Designing a nanobody against a bacterial carboxymuconolactone decarboxylase-like domain-containing protein

Target sequence: MPRQTAPRALTSVAPKLVELTDDVLFGDVWERTELSPRDRSLVTVTALAALYRTEQLGFHLELALANGLTKEELGEALTHLAFYAGWPSAMTAVAQLKSIAEEPEGPNS

Starting nanobody, numbered sequentially along the chain: QLQLVESGGGLVQAGGSMRLSCAASRNPHVEVMGWHRQAPGKQRELVAKIILKVILYADSVKGRFTISRDNTKNTVYLQMNSLKVEDTAVYYCAARTFFTSKYYWGQGTQVTVSS

A model of the two together, with the target as the first chain:
Amino acid sequence: MPRQTAPRALTSVAPKLVELTDDVLFGDVWERTELSPRDRSLVTVTALAALYRTEQLGFHLELALANGLTKEELGEALTHLAFYAGWPSAMTAVAQLKSIAEEPEGPNS
Amino acid sequence: QLQLVESGGGLVQAGGSMRLSCAASRNPHVEVMGWHRQAPGKQRELVAKIILKVILYADSVKGRFTISRDNTKNTVYLQMNSLKVEDTAVYYCAARTFFTSKYYWGQGTQVTVSS
């Protein structure tokens, strides 16, 4: 199956970055067994929350849940993070976790 | 603006099969795609979702439903086999991109399973 996980919209501007995202980041690094997908998700979510990368954080919180982290574990991780990366970043990340981990609102009309 | 176009719903007898399709129009490319359903008087529930290589199914449909995605067409499919009356619901396609935390939803397609 083709590995098409990078945002395709960026191909017109940065095709090599899209290729590296698909082939190296997700196709190689995320496939390495030294860390489980669960642990890699925890690292990624923590880094994105700490750096206030909220646009990418949502995708990775969702992936973290799919990789076996629970809402409770992620909430605890973000609570812990507040003391090292700052309260506003942690609170923003917690709000996104709530939105993603609880049932989505109805159809957007 | 991202729009989701669903097709494939309708009436089917119990034990039968049906395939739903959902295409995401225009760019941006969607990175998470899946199906939810809502039966009358019940809360909407996840049916199946694809994120990266991970596929999730609701327990009630495991072994009977298969989700697949054609990334070149930005389209997700739900193959529904061994349908039961309790599968009767409005089925909604859902999708999300890297650039927003907002889910986009289709208008829904009715699936009715008759005994």
């Amino acid at each position: 199956m083709p590995r098409q996980t990078a945002p395709r919209a960026l191909t017109s501007v940065a095709p090599k970055l899209v290729e590296l995202t698909d082939d190296v980041l997700f196709g190689d690094v995320w496939e390495r067994t030294e860390l489980s997908p669960r642990d890699r998700s925890l690292v990624t979510v923590t880094a994105l929350a700490a750096l206030y990368r909220t646009e990418q954080l949502g995708f990775h919180l969702e992936l973290a849940l799919a990789n076996g982290l629970t809402k409770e574990e992620l909430g605890e991780a973000l609570t812990h993070l507040a003391f090292y990366a700052g309260w506003p970043s942690a609170m923003t990340a917690v709000a996104q976790l709530k939105s993603i981990a609880e049932e989505p609102e109805g159809p957007n009309s | 603006q991202l729009q989701l176009v669903e097709s494939g719903g309708g009436l089917v007898q119990a034990g039968g099969s049906m395939r739903l399709s959902c295409a995401a129009s225009r760019n941006p490319h969607v990175e998470v795609m899946g199906w939810h359903r809502q039966a009358p008087g019940k809360q909407r529930e996840l049916v199946a979702k694809i994120i990266l290589k991970v596929i999730l199914y609701a327990d009630s449909v495991k072994g009977r439903f298969t989700i697949s995605r054609d990334n070149t067409k930005n389209t997700v499919y739900l193959q529904m086999n061994s349908l039961k009356v309790e599968d009767t619901a409005v089925y909604y396609c859902a999708a999300r991109t890297f650039f927003t935390s907002k889910y986009y939803w289709g208008q829904g397609t009715q699936v009715t399973v008759s005994s």

Every structure and outcome here is a computed prediction, with nothing measured at the bench.

1. How does the binder fare with H29G, E31R and F98P together? It probably outperforms the starting sequence, and becomes the reference, the design we build on. Binder positions 29 and 31 largely release target Arg8 and Phe59, while Pro98 keeps the Phe59 contact and adds a backbone hydrogen bond to target Gln56. The pose shifts, and binder Val30 pairs its backbone with target Thr5. We cannot credit any one substitution.

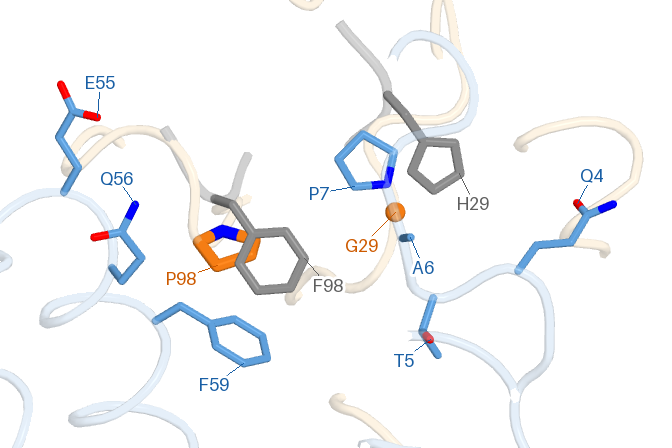
F98P and H29G near target Gln4 to Pro7, Gln56 and Phe59, with old side chains gray, new ones orange and target residues blue. Each close-up shows one of several predicted models, with close polar atoms joined by dashes; the description keeps to bonds found in a majority of the models.

2. Would ordering V30L, K53G and T100G give us a better binder? No, a worse one is predicted. Leu30 loses valine's hold on target Thr5, Phe26 and Phe59, and Gly53 gives up a salt bridge to target Glu31. Binder Thr100 only grazed the target, so the other losses seem likelier causes.

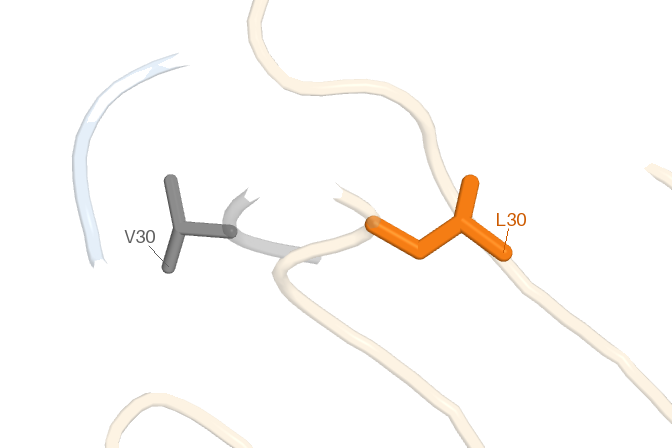
V30L, with the old binder laid onto the new pose and no target residue close enough to draw.

3. Does the design with N27D, L56N and Y57R lose affinity? Yes, predicted affinity falls. Binder Asn27 hydrogen-bonds to target Gln4 and rests against Arg8, and aspartate does neither. Position 56 still skims target Ala66 and position 57 stays clear, which casts suspicion on N27D without isolating it.

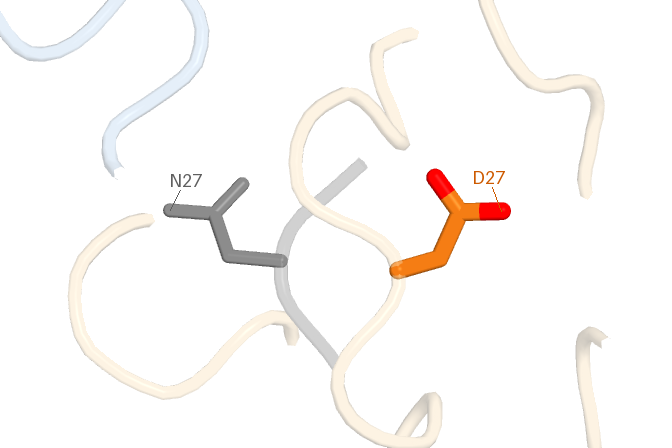
N27D, with the old binder overlaid on the new pose and no target residue within drawing range.

4. How does F99W compare with the reference? It probably matches it, so we keep Phe99. Either ring lies against target Pro7, and the larger one appears to find nothing more to hold.

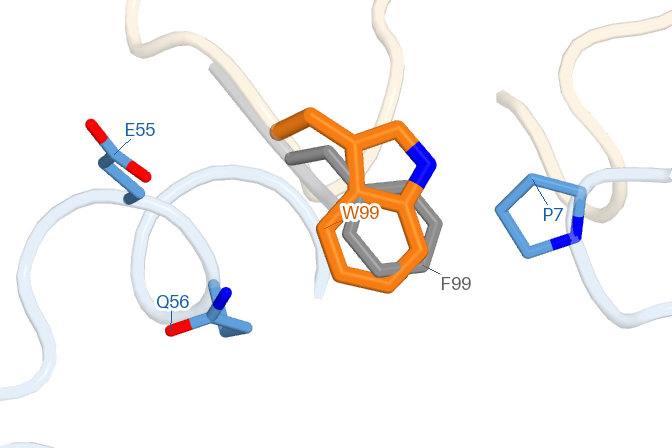
F99W beside target Pro7, Glu55 and Gln56.

5. Would K49N, I51E and F99Y make a better binder? No, the prediction is far worse, with no reliable pose to inspect. In the reference, binder Lys49 forms a salt bridge with target Glu62, and Ile51 nestles against target Phe59, Glu62 and Leu63. Removing a positive charge and adding a negative one beside Glu62 could plausibly spoil this patch.

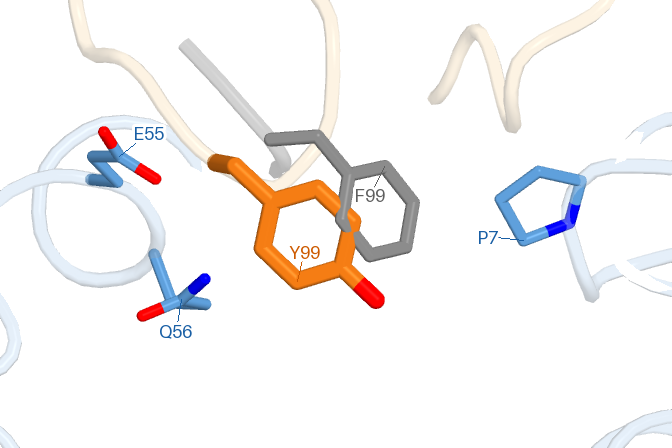
F99Y laid onto the earlier pose, near target Pro7, Glu55 and Gln56.

6. Does R96I cost affinity? Yes, a loss is predicted. Binder Arg96 leans on target Phe59 and pairs its charge with Glu62, while isoleucine scarcely reaches either. New hydrogen bonds from the same loop to target Glu55 and Gln56 apparently fail to compensate.

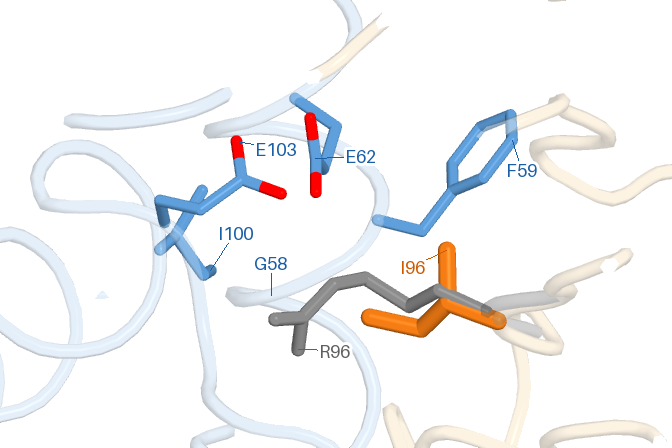
R96I near target Gly58, Phe59 and Glu62.

7. What does K49R do to the binder? It probably underperforms the reference. The salt bridge to target Glu62 survives, but binder Arg96 and Pro98 come away from target Phe59. Arginine's bulkier tip may unsettle the surrounding fit despite carrying the same charge.

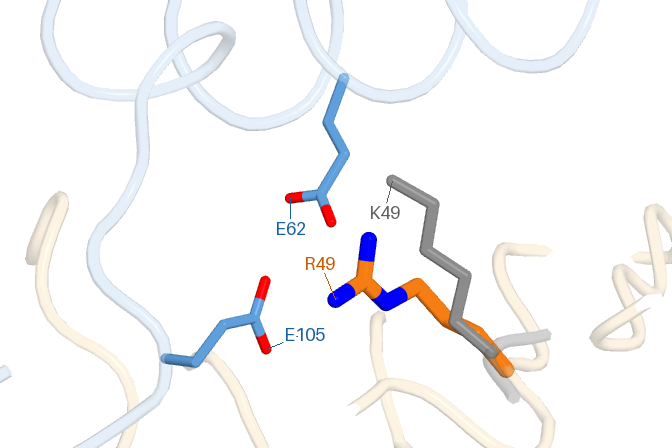
K49R beside target Glu62 and Glu105.

8. Would R96A give us a better binder? No, we expect a worse one. Alanine is too short to replace arginine's contacts with target Phe59 and Glu62. Since isoleucine also falls behind, this position seems to need reach, positive charge or both.

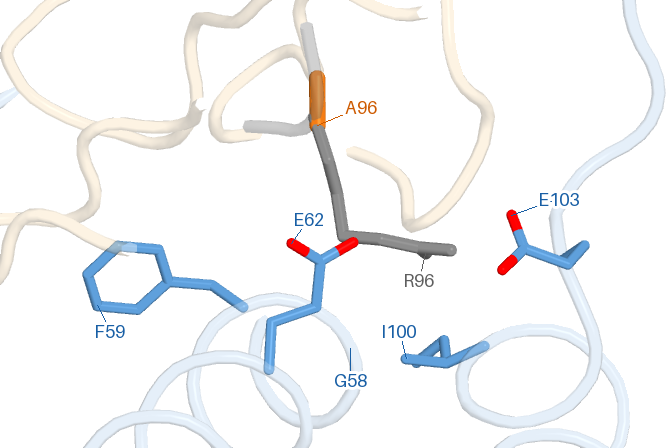
R96A near target Gly58, Phe59 and Glu62.

9. Does the V30D design lose affinity? Yes, modelled binding weakens. Aspartate gains a salt bridge to target Arg3 and hydrogen bonds to Gln4 and Thr5, but abandons valine's contacts with Phe26 and Phe59. Polar bonds along a loop may be poor payment for leaving those aromatic rings.

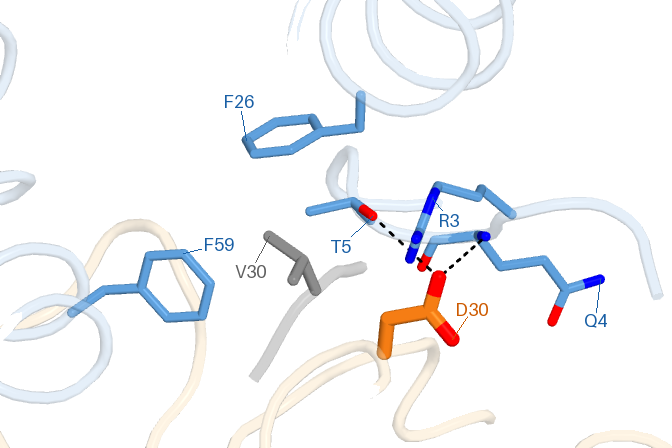
V30D with target Arg3, Gln4, Thr5, Phe26 and Phe59.

10. How does G29N measure up? It probably falls below the reference. Glycine only brushes the target loop from Gln4 to Pro7. Asparagine settles against Pro7, but binder Val30 loses target Thr5 and Phe59, suggesting that a side chain here displaces its neighbour.

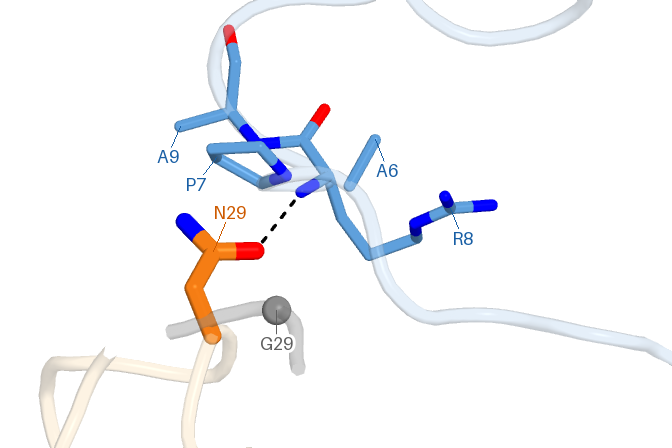
G29N near target Ala6 to Ala9, with the old binder laid onto the new pose.

11. Would ordering G29R improve the binder? No, it is predicted to be worse. Arginine also meets target Pro7, but the pose shifts, parting binder Asn27 from target Arg8 and binder Val30 from target Thr5. Glycine's small size or backbone freedom may be what suits this loop.

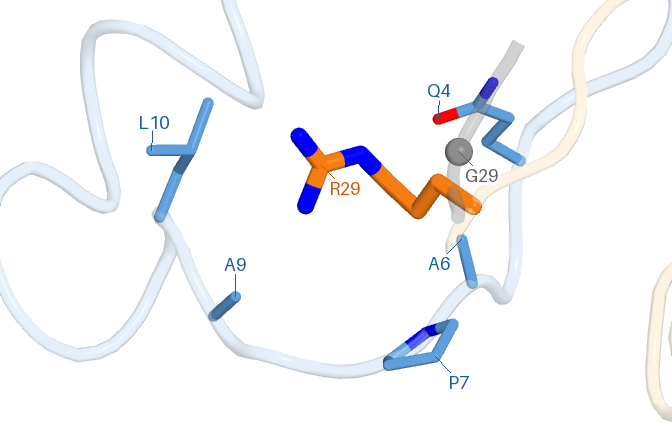
G29R near target Gln4, Pro7 and Leu10, with the old binder laid onto the new pose.

12. Does L56V give up affinity? No, predicted affinity is about the same, and the reference keeps Leu56. Both side chains only graze target Ala66, so shortening this one probably sacrifices little.

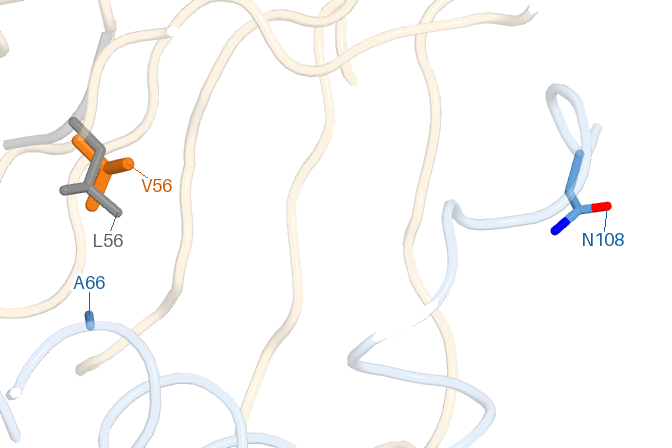
L56V beside target Ala66 and Asn108.

13. How do L52I, R96G and F99N together affect the binder? It probably falls far below the reference, and no dependable pose emerges. The replaced residues engage separate spots on the target: Leu52 meets Phe26 and Leu63, Arg96 meets Phe59 and Glu62, and Phe99 meets Pro7. Earlier designs make losing Arg96 a likely contributor, but we cannot divide the blame.

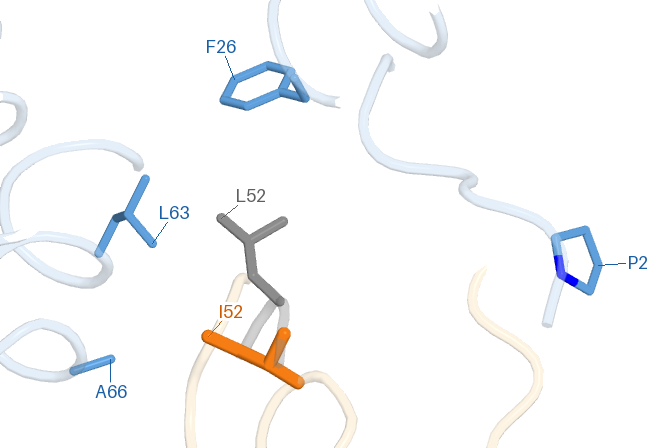
L52I with target Pro2, Phe26, Leu63 and Ala66.

14. Would L52M give us a better binder? Yes, a better one is predicted, and it becomes the reference. Methionine keeps leucine's contacts with target Phe26 and Leu63 and adds Phe59, so its long, flexible chain may fit this hydrophobic patch more closely. The pose also shifts, with binder Arg31 taking over from Val30 at target Thr5.

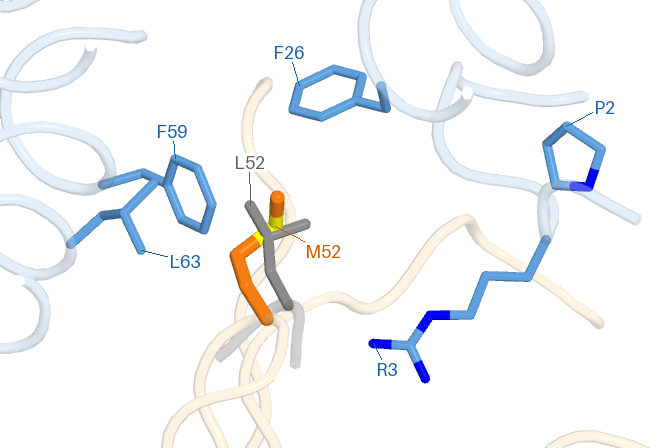
L52M with target Pro2, Arg3, Phe26, Phe59 and Leu63.

15. Does the T100E design lose affinity? No, it gains predicted affinity, and we carry it forward as the reference. Threonine and glutamate alike barely reach target Glu55, and binder Asn27 loses its hydrogen bond to target Gln4. The contacts do not explain this gain.

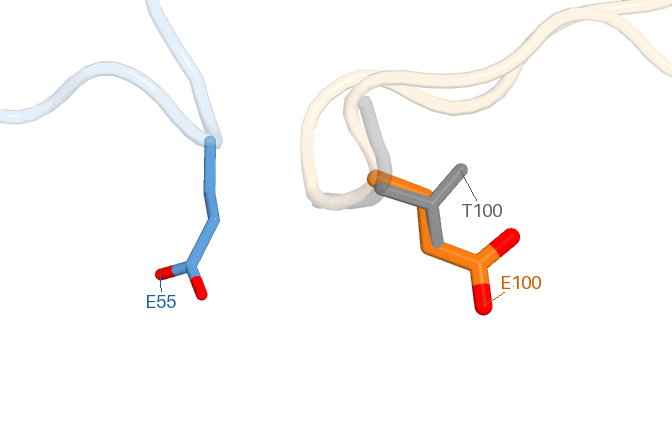
T100E beside target Glu55.

16. Where does M52R leave the binder? Probably far behind the reference. Met52 now lies against target Phe26, Trp30, Phe59 and Leu63. Arginine gains a salt bridge to target Glu31 but drops Trp30 and Phe59, and placing a charge among hydrophobic residues likely costs more than that bridge returns.

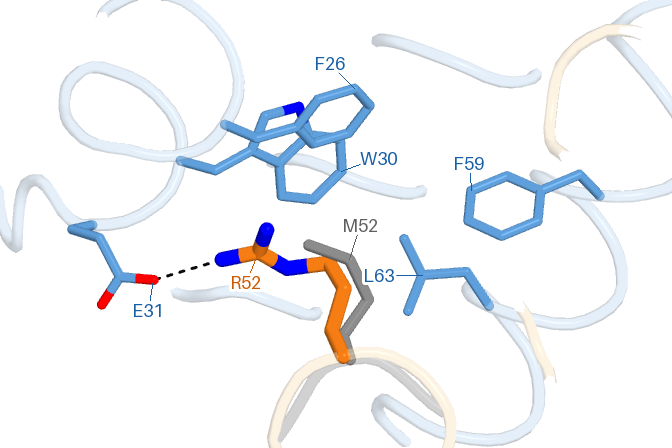
M52R with target Phe26, Trp30, Glu31, Phe59 and Leu63.

17. Would T97L yield a better binder? No, we expect a far worse one. Either residue only brushes target Phe59, so direct contact explains little. Binder Pro98 does lose target Phe26, hinting that leucine disturbs the shape of the binder's CDR3 loop.

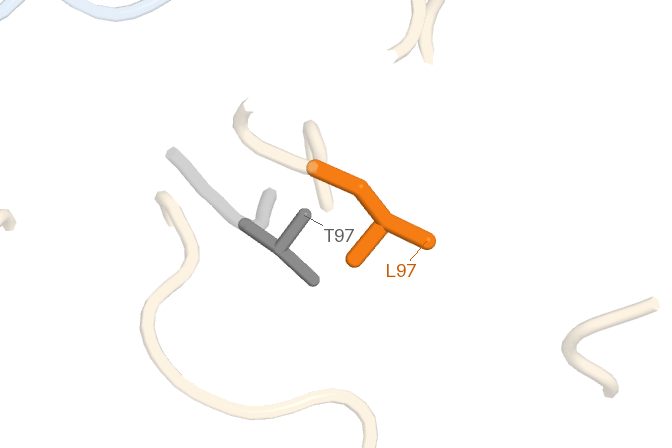
T97L, with no target residue near enough to draw.

18. Does P98Y lose affinity for the target? Yes, the predicted loss is large. Proline sits against target Thr5, Phe26 and Phe59. Tyrosine keeps Phe59 but trades the others for Gln56 and a hydrogen bond to His60, while binder Arg31 also leaves Phe26. Proline's compact, rigid ring may hold this region together.

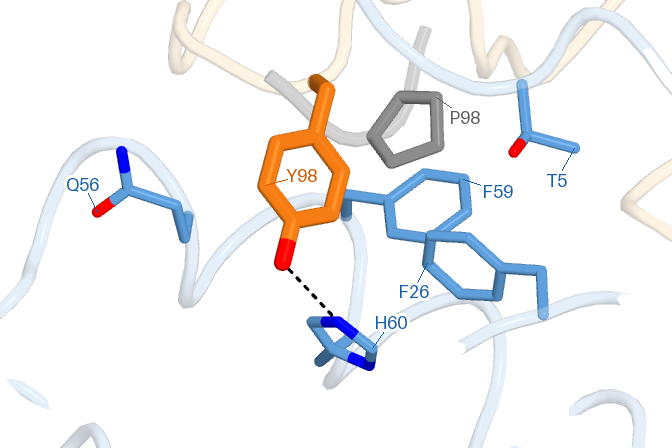
P98Y with target Thr5, Phe26, Gln56, Phe59 and His60.

The best is design 15, carrying H29G, E31R, L52M, F98P and T100E. It is predicted to bind far better than the start, with moderate confidence in its modelled interface.

Final sequence: QLQLVESGGGLVQAGGSMRLSCAASRNPGVRVMGWHRQAPGKQRELVAKIIMKVILYADSVKGRFTISRDNTKNTVYLQMNSLKVEDTAVYYCAARTPFESKYYWGQGTQVTVSS

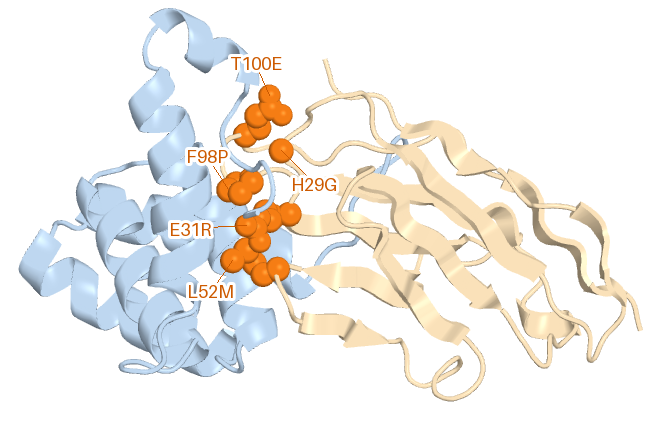
The whole final complex, with the target pale blue, the binder pale orange and side chains that differ from the start as orange spheres.

So what does this target want? The predictions favor nonpolar cover for its Phe26, Trp30, Phe59 and Leu63, supplied by a flexible methionine at binder position 52 alongside Val32, Ile51 and a compact Pro98. They favor positive partners for target Glu62, specifically binder Lys49 and Arg96, with Tyr103 adding a hydrogen bond. Along the target's N-terminal loop, binder Arg31 bonds to Thr5, an aromatic ring at 99 meets Pro7, and glycine is preferred at 29. Binder Lys53 pairs with target Glu31, while Glu100 helps for reasons we cannot see.

The predictions argue against arginine at 52, aspartate at 30, bulkier residues at 29, 97 or 98, and shortening Arg96. Above all, they disfavor gaining a salt bridge or hydrogen bond at the expense of contact with the target's aromatic patch.